# Mutations in a minibinder against inorganic triphosphatase

The target was inorganic triphosphatase from Mesorhizobium sp.

Target sequence: MSEIELKFLLDELTSSQLGARAKALKLVTGRPKTRRLRSIYLDTPDHALKKAGIALRLRRDGRRWIQTVKTKPEQHGGLSQVGEVENPAPGGRLFLEAIPDAAVREEVVRRVNGAPLESVCETVIRGSASELSLEDGTRAELAIDIGEIHAGGRSAELRELEIEIIEGSLGGLFDIAHALFPDGD

Starting binder: MRRRRGGGFYELELRARRGGNTVIFMVRRYDEDLPDPLSEDELLELFREFREAFRRFTRRFFSR

In silico complex, binder last:
């Protein structure tokens, strides 16, 4: 199974009219769904997990907390092999012993080596997701997420747009992108 | 009892950045086990069409 998407990390000027443009283009089918996600990324003070290519995250989605570990052990020309495991994290608490894959669990525990795990950044995202349809049968999800990233007592705005193909082709993906970002805009 | 939510995926990620804007193209192919890495030649053959489409789009996008 393959997922194909475009993601845009945008400044304020580029992002300012996208929601209205998607509506005005009449690509949107149905009502947008809203979402709120809070994510906390954790590492040791000396960034032991980052140095090993490991990301540890607690994410609140609604009332549920989920612990996620991602690994990227190899990368070739923009391609990477990614491992990802998740488990429930009641109360928003880290549970390294609950990591479900033994190899991943052992590597995380070894890299942390008894050091404290601290928040290195936190994101808070409010967003909408809509389905888009083209006449050629392409169907995609458009997600517009606005939020903040907080790190080291500083914060910055996060403005993301994602287009992910549900059904259709690479050509359909870029047709949607051209419609949202026309020439001369 | 915890359900193992394991496995992995190949991920092609192409990035282009200019100023405060970044465009990222991503293809993920899921596998229940982490497969052996593909060679560079195998990767290039598999994703050639995606790279060309991405380059055409981003050249235009950043020219706006």
């Amino acid at each position: 199974m393959s997922e194909i998407e475009l993601k845009f990390l945008l400044d304020e000027l580029t992002s300012s009219q996208l929601g209205a443009r998607a509506k005005a283009l009449k690509l949107v089918t149905g009502r947008p769904k809203t979402r709120r996600l809070r994510s906390i990324y954790l590492d040791t003070p000396d960034h032991a997990l980052k140095k090993a290519g490991i990301a540890l995250r607690l994410r609140r989605d609604g009332r549920r907390w989920i612990q996620t570990v991602k690994t990227k052990p190899e990368q070739h020309g923009g391609l990477s092999q990614v491992g990802e495991v998740e488990n429930p994290a009641p109360g928003g608490r880290l549970f390294l012993e609950a990591i479900p894959d033994a190899a991943v669990r052992e590597e995380v525990v070894r890299r942390v080596n008894g050091a404290p795990l601290e928040s290195v950044c936190e994101t808070v995202i409010r967003g909408s997701a809509s389905e888009l349809s083209l006449e050629d049968g392409t169907r995609a999800e458009l997600a517009i997420d606005i939020g903040e990233i907080h790190a080291g007592g500083r914060s910055a705005e996060l403005r993301e747009l994602e287009i992910e193909i549900i059904e259709g082709s690479l050509g359909g993906l870029f047709d949607i992108a051209h419609a949202l970002f026309p020439d001369g805009d | 009892m915890r359900r193992r939510r394991g496995g992995g995926f190949y991920e092609l990620e192409l990035r282009a950045r200019r100023g405060g804007n970044t465009v990222i193209f991503m293809v993920r192919r899921y596998d229940e086990d982490l497969p052996d890495p593909l060679s560079e030649d195998e990767l290039l053959e598999l994703f050639r069409e995606f790279r060309e489409a991405f380059r055409r789009f981003t050249r235009r996008f950043f020219s706006r």

Nothing was tested at the bench; all structures and effects on binding are model predictions.

## R4M + E13A + L38Q + F54K

This mutant was predicted to be strongly deleterious, and no reliable complex emerged. In the starting binder, Arg4 and Leu38 had no lasting target contacts, Glu13 made a backbone hydrogen bond to target Gly78, and helical Phe54 rested against target Leu6. Putting a charged lysine against that leucine may have been costly.

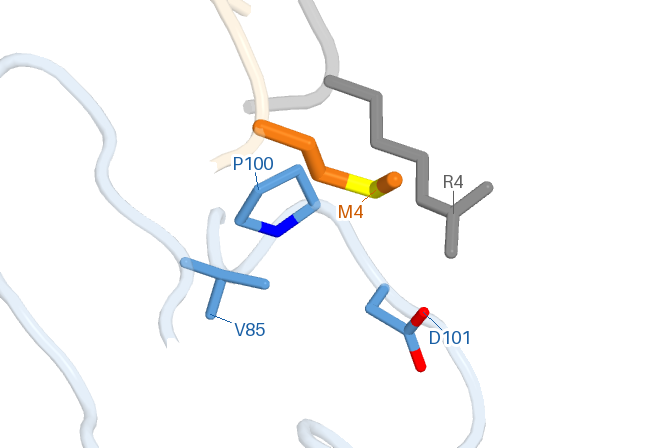
R4M on the earlier pose, with the old side chain gray, the new one orange and target Val85, Pro100 and Asp101 blue. Dashes in these pictures mark polar contacts in a single prediction; some don't hold up in repeat predictions, and the text doesn't count them.

## E11S + T22Y + F25Y + R60Q

By the score, this mutant was far inferior, with no dependable binding mode. The binder gave up the charges that paired Glu11 with target Lys72 and Arg60 with target Asp183. On its second strand, Thr22, beside target Leu9, grew bulkier, and Phe25 gained a hydroxyl among target Ile4, Leu6, Leu170 and Phe174. Any of these could have hurt.

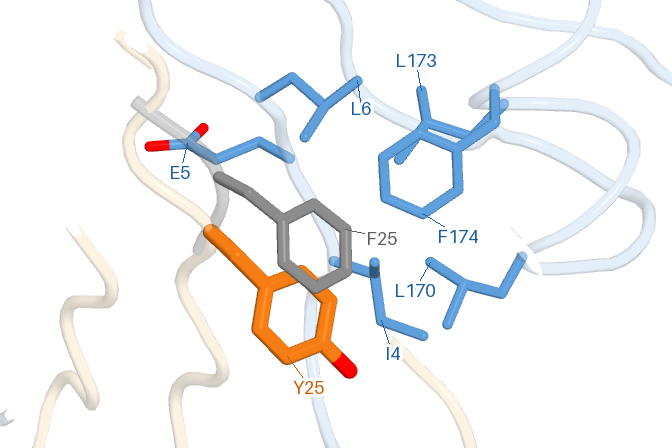
F25Y with target Ile4, Glu5, Leu6, Leu170, Leu173 and Phe174.

## M26I + E40Q

The pair was predicted to be beneficial and became the baseline. Like the methionine before it, binder Ile26 lay against target Glu5 and shared a backbone hydrogen bond with it. Helix position 40 stayed off the interface, and binder Arg60 lost its salt bridge to target Asp183. The contacts did not explain the gain, although β-branched isoleucine generally suits a strand.

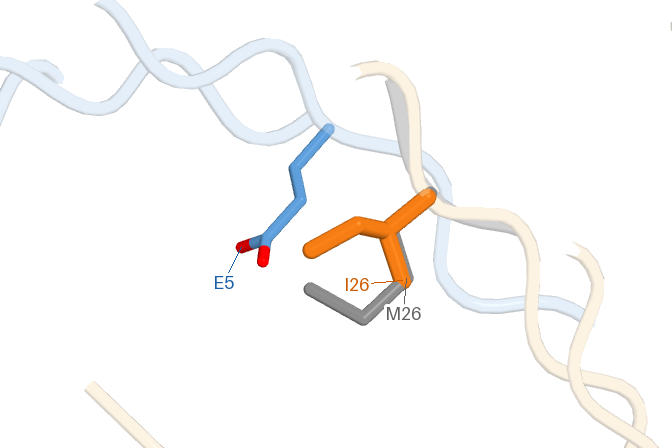
M26I beside target Glu5.

## E11L + V23Y

These mutations were predicted to be severely deleterious, leaving the binder's placement uncertain. Binder Glu11 had formed a salt bridge with target Lys72, which leucine cannot do. Binder Val23 had sat against target Phe8, where tyrosine may have been too large.

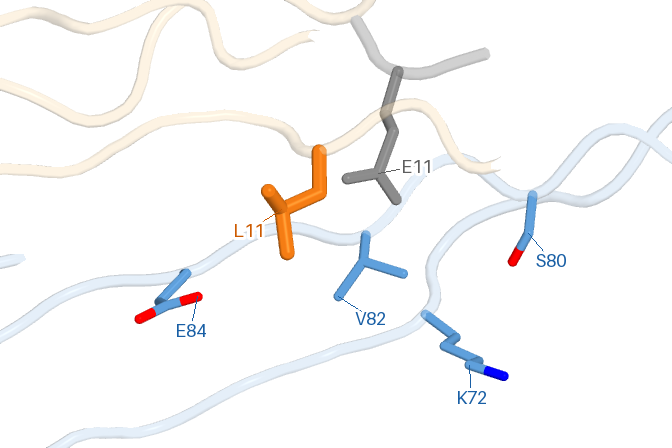
E11L with target Lys72, Ser80, Val82 and Glu84.

## R3E + E13Y + R28M + F57L

This combination scored far below the baseline and gave no trustworthy complex. Binder Arg3 had only grazed the target, but Glu13 and Arg28 had formed salt bridges with target Lys72 and Glu3, respectively. Binder Phe57 had covered target Leu6, Phe174, Ala177 and His178. Losing those charges and that broad ring plausibly added up.

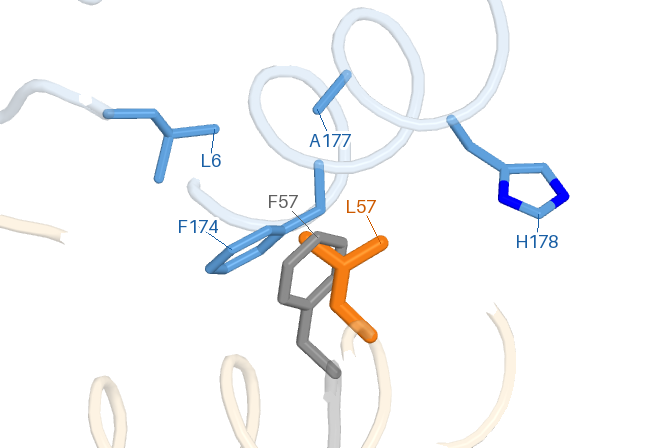
F57L with target Leu6, Phe174, Ala177 and His178.

## R2F + R3A + G7V + Y30I

The predicted effect was neutral, so the baseline stayed. The binder lost Arg2's salt bridge and Gly7's backbone bond to target Glu84, while Ala3 merely brushed the target. Binder Ile30 kept the backbone bond to target Met1 but lacked tyrosine's packing against target Glu3. New contacts, including a salt bridge from binder Glu11 to target Lys70, may have compensated.

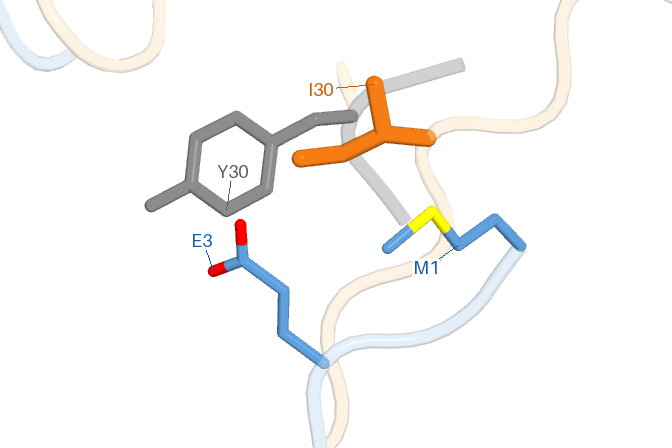
Y30I with target Met1 and Glu3.

## E13K + D31Y

The model rated this pair as strongly deleterious. Binder Lys13 lost both the salt bridge to target Lys72 and the backbone bond to target Gly78, possibly because the two lysines repelled each other. In a binder loop, Tyr31 gained packing and a hydrogen bond with target Gln81, but binder Phe50 left target Ile4 and Leu170.

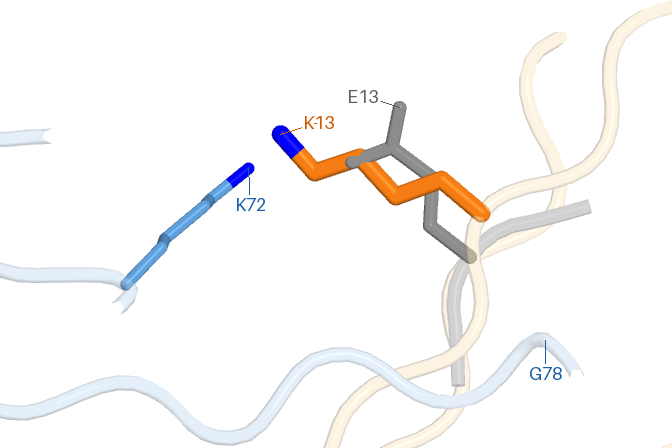
E13K with target Lys72 and Gly78.

## E13Q + R64D

This mutant was inferior by the score, and the binder shifted. Its uncharged Gln13 made a backbone bond to target Ser80 instead of Gly78, and neither Gln13 nor Glu11 paired with target Lys72. At the binder's C-terminus, Asp64 lost arginine's salt bridge to target Asp183. Both mutations removed complementary charges, a likely cause.

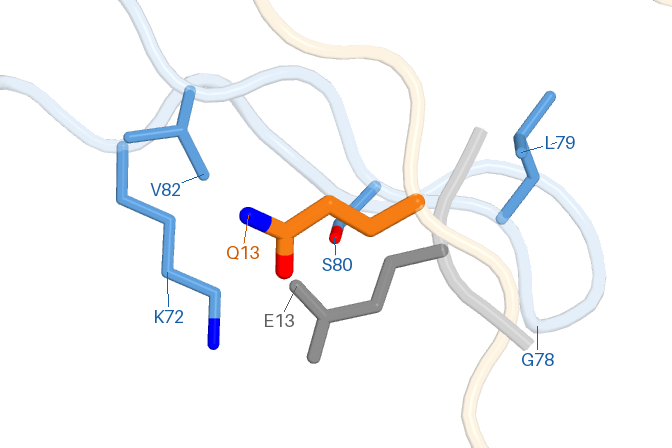
E13Q with target Lys72, Gly78, Leu79, Ser80 and Val82.

## G8Y + F9Y + F25L + R29I

Together these were predicted to be neutral and were not kept. On the binder's first strand, Tyr8 gained contacts with target Gln81, Gly83 and Asp101, and Tyr9 added a hydrogen bond to target Glu84. On the second, Leu25 retained only target Leu6 from phenylalanine's partners, and Ile29 lost arginine's hydrogen bond to target Ser2. Gains and losses may have cancelled.

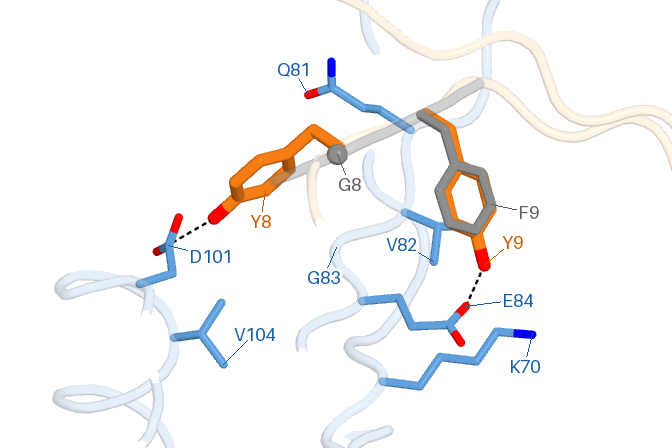
F9Y and G8Y with target Lys70, Gln81, Val82, Gly83, Glu84, Asp101 and Val104.

## R3Y + G8V + E13T + R51L

A strongly deleterious effect was predicted, with no convincing docked structure. Binder Arg3 and Gly8 had made only glancing contacts. Threonine could not reproduce binder Glu13's salt bridge to target Lys72, nor leucine the hydrogen bond from binder Arg51 to target Gly77's backbone. These polar losses were plausible causes.

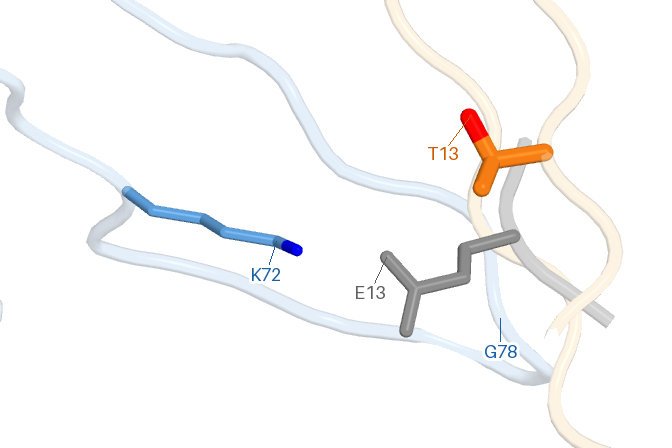
E13T on the earlier pose, with target Lys72 and Gly78.

## F9Y + Y10T + N21I + R29I

This set was superior by the score and became the baseline. Binder Tyr9 stayed against target Val82 and added hydrogen bonds to target Glu84 and, through its backbone, Gln81. Binder Thr10 hydrogen-bonded to that glutamine, where tyrosine had only packed. Binder Ile21 reached target Phe181, a suitably nonpolar partner, whereas Asn21 had lacked a stable contact. Binder Ile29 again lost the bond to target Ser2.

F9Y and R29I had also appeared in a neutral mutant, hinting that Y10T or N21I mattered, but neither was tested alone.

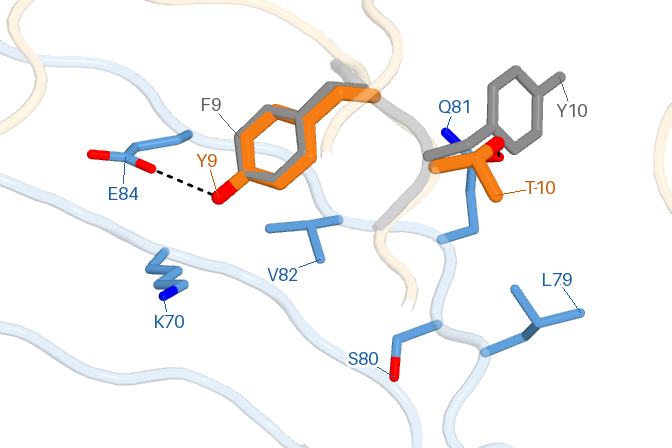
F9Y and Y10T with target Lys70, Leu79, Ser80, Gln81, Val82 and Glu84.

## T22D + R28N + R51S + A53I

The prediction for this mutant was deleterious. Binder Asp22 preserved the contacts with target Leu9, and Ile53 added packing against target Leu170 and Phe174. However, binder Asn28 reduced the salt bridge with target Glu3 to a hydrogen bond, and Ser51 no longer reached target Gly77. Losing these long, charged arginines may have outweighed the added packing.

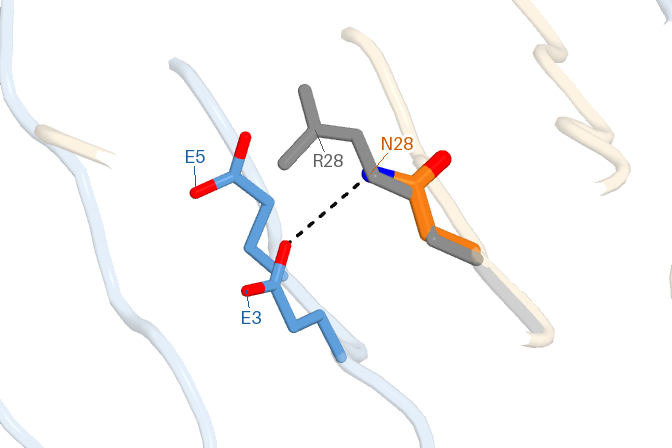
R28N with target Glu3 and Glu5.

## G6I + F25L

The score was essentially unchanged, and the baseline was retained. Ile6, in the binder's N-terminal loop, settled against target Glu84 and Glu86. Binder Leu25 again kept target Leu6 while losing Ile4, Leu170 and Phe174. Leucine thus seemed tolerable here, although both mutants carrying it had gained contacts elsewhere.

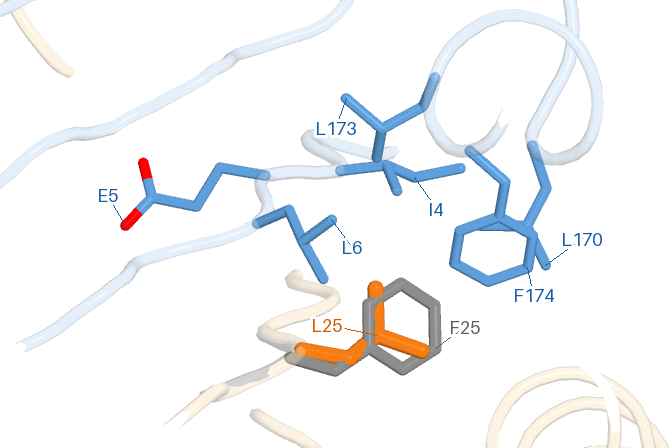
F25L with target Ile4, Glu5, Leu6, Leu170, Leu173 and Phe174.

## T22P + I26Y + F61W + R64K

These changes proved inferior by the score. Binder Pro22 kept its contacts with target Leu9, Tyr26 moved its packing from target Glu5 to Lys7, and Trp61 met target Phe8, His178 and Phe181 just as phenylalanine had. The clearest loss was at binder position 64, where arginine had bonded to target His178, Asp183 and the Phe181 backbone. Lysine held none of these, suggesting that positive charge alone could not replace the branched guanidinium group.

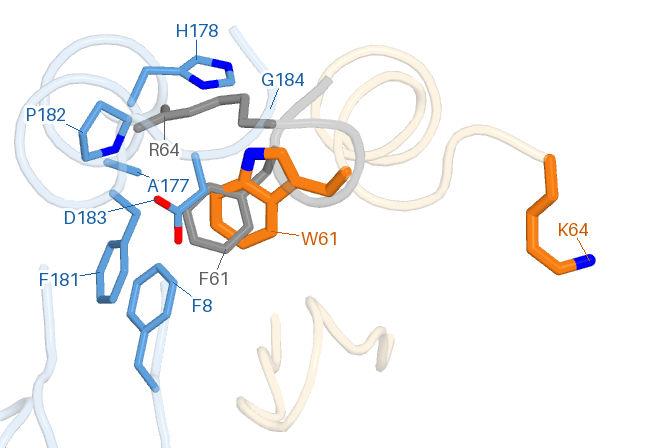
F61W and R64K with target Phe8, Ala177, His178, Phe181, Pro182, Asp183 and Gly184.

## G7P + E11H + E13D + F50L

This mutant was predicted to be deleterious. Binder Pro7 and His11 kept their backbone bonds to target Glu84 and Ser80, respectively, but neither His11 nor Asp13 formed a salt bridge with target Lys72. Aspartate had the charge but perhaps not the reach. Binder Leu50 only skimmed target Leu170, whereas phenylalanine had packed against it and target Ile4.

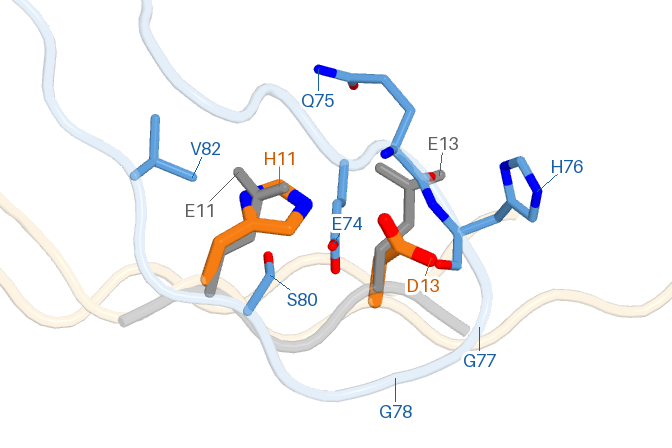
E11H and E13D with target Glu74, Gln75, His76, Gly77, Gly78, Ser80 and Val82.

## G20P + I24P + I29L + S39T

By the score, the result was markedly inferior. Binder positions 20, 29 and 39 had little target contact before or after. Binder Pro24 stayed paired with target Lys7 but lost isoleucine's packing against target Leu9, and binder Thr22 lost its backbone bond to that leucine. The new prolines, rigid and lacking an amide hydrogen, probably distorted the second strand and the loop before it.

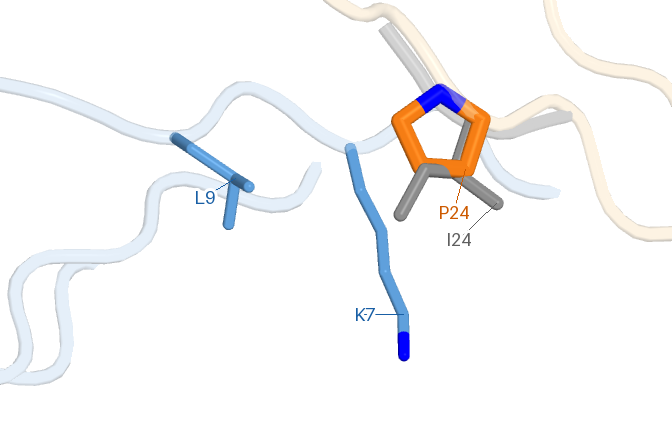
I24P with target Lys7 and Leu9.

## D31F + F50Y

The pair was predicted to be neutral and was not adopted. Binder Phe31 made no lasting contact, where aspartate had only grazed target Gln81. Binder Tyr50 packed against target Ile4 and Leu170 as phenylalanine had, suggesting that either ring fitted. Binder Glu13 lost its salt bridge to target Lys72, so that contact was apparently not indispensable.

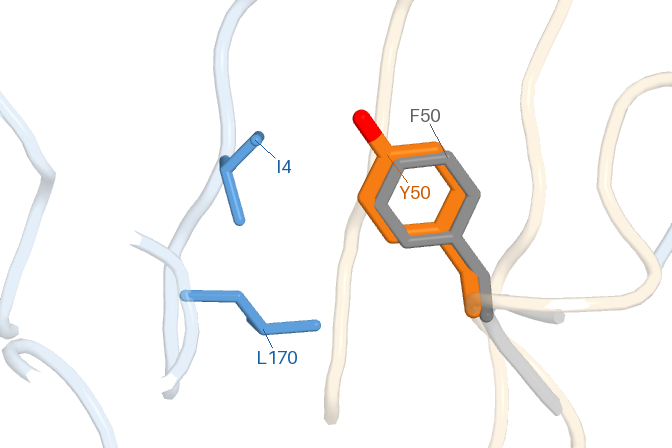
F50Y with target Ile4 and Leu170.

## The best design

The best design carried M26I + E40Q and F9Y + Y10T + N21I + R29I. It was superior to the starting binder by the score, and its interface was predicted with confidence.

Final binder: MRRRRGGGYTELELRARRGGITVIFIVRIYDEDLPDPLSQDELLELFREFREAFRRFTRRFFSR

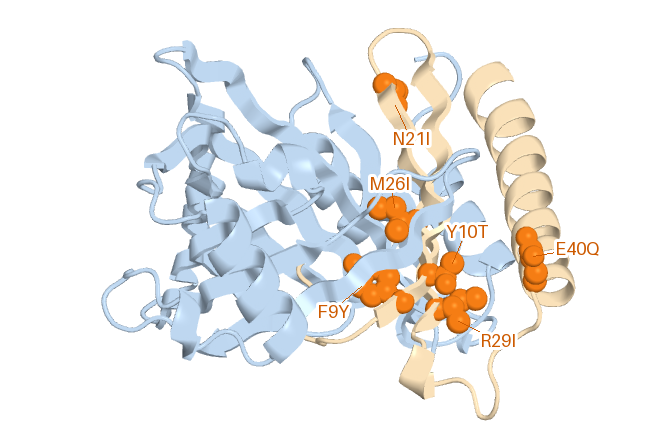
The final complex, with the target pale blue, the binder pale orange and side chains that differ from the start as orange spheres.

## What the target wants

The predictions favored a binder that paired backbones with two stretches of the target: its first strand along Gly78 to Val82, and its second along Glu3 to Leu9. On those strands, the best design placed hydrogen-bonding Tyr9 and Thr10 by target Glu84 and Gln81, and nonpolar residues at positions 21 and 23 to 27. Binder Phe25 and the helix's Phe50, Phe54, Phe57 and Phe61 covered a hydrophobic surface that included target Ile4, Leu6, Phe8, Leu170, Phe174 and Phe181. Leucine at binder position 25 and tyrosine at 50 appeared tolerable.

Long, charged side chains were also favored: binder Glu11 and Glu13 for target Lys72, Arg28 for target Glu3, Arg51 for the target Gly77 backbone, and Arg64 for target His178 and Asp183. Every mutant that replaced one of these scored lower, though always alongside other mutations. The predictions argued for keeping them, and for avoiding prolines in the second strand and charged or polar groups against the hydrophobic surface.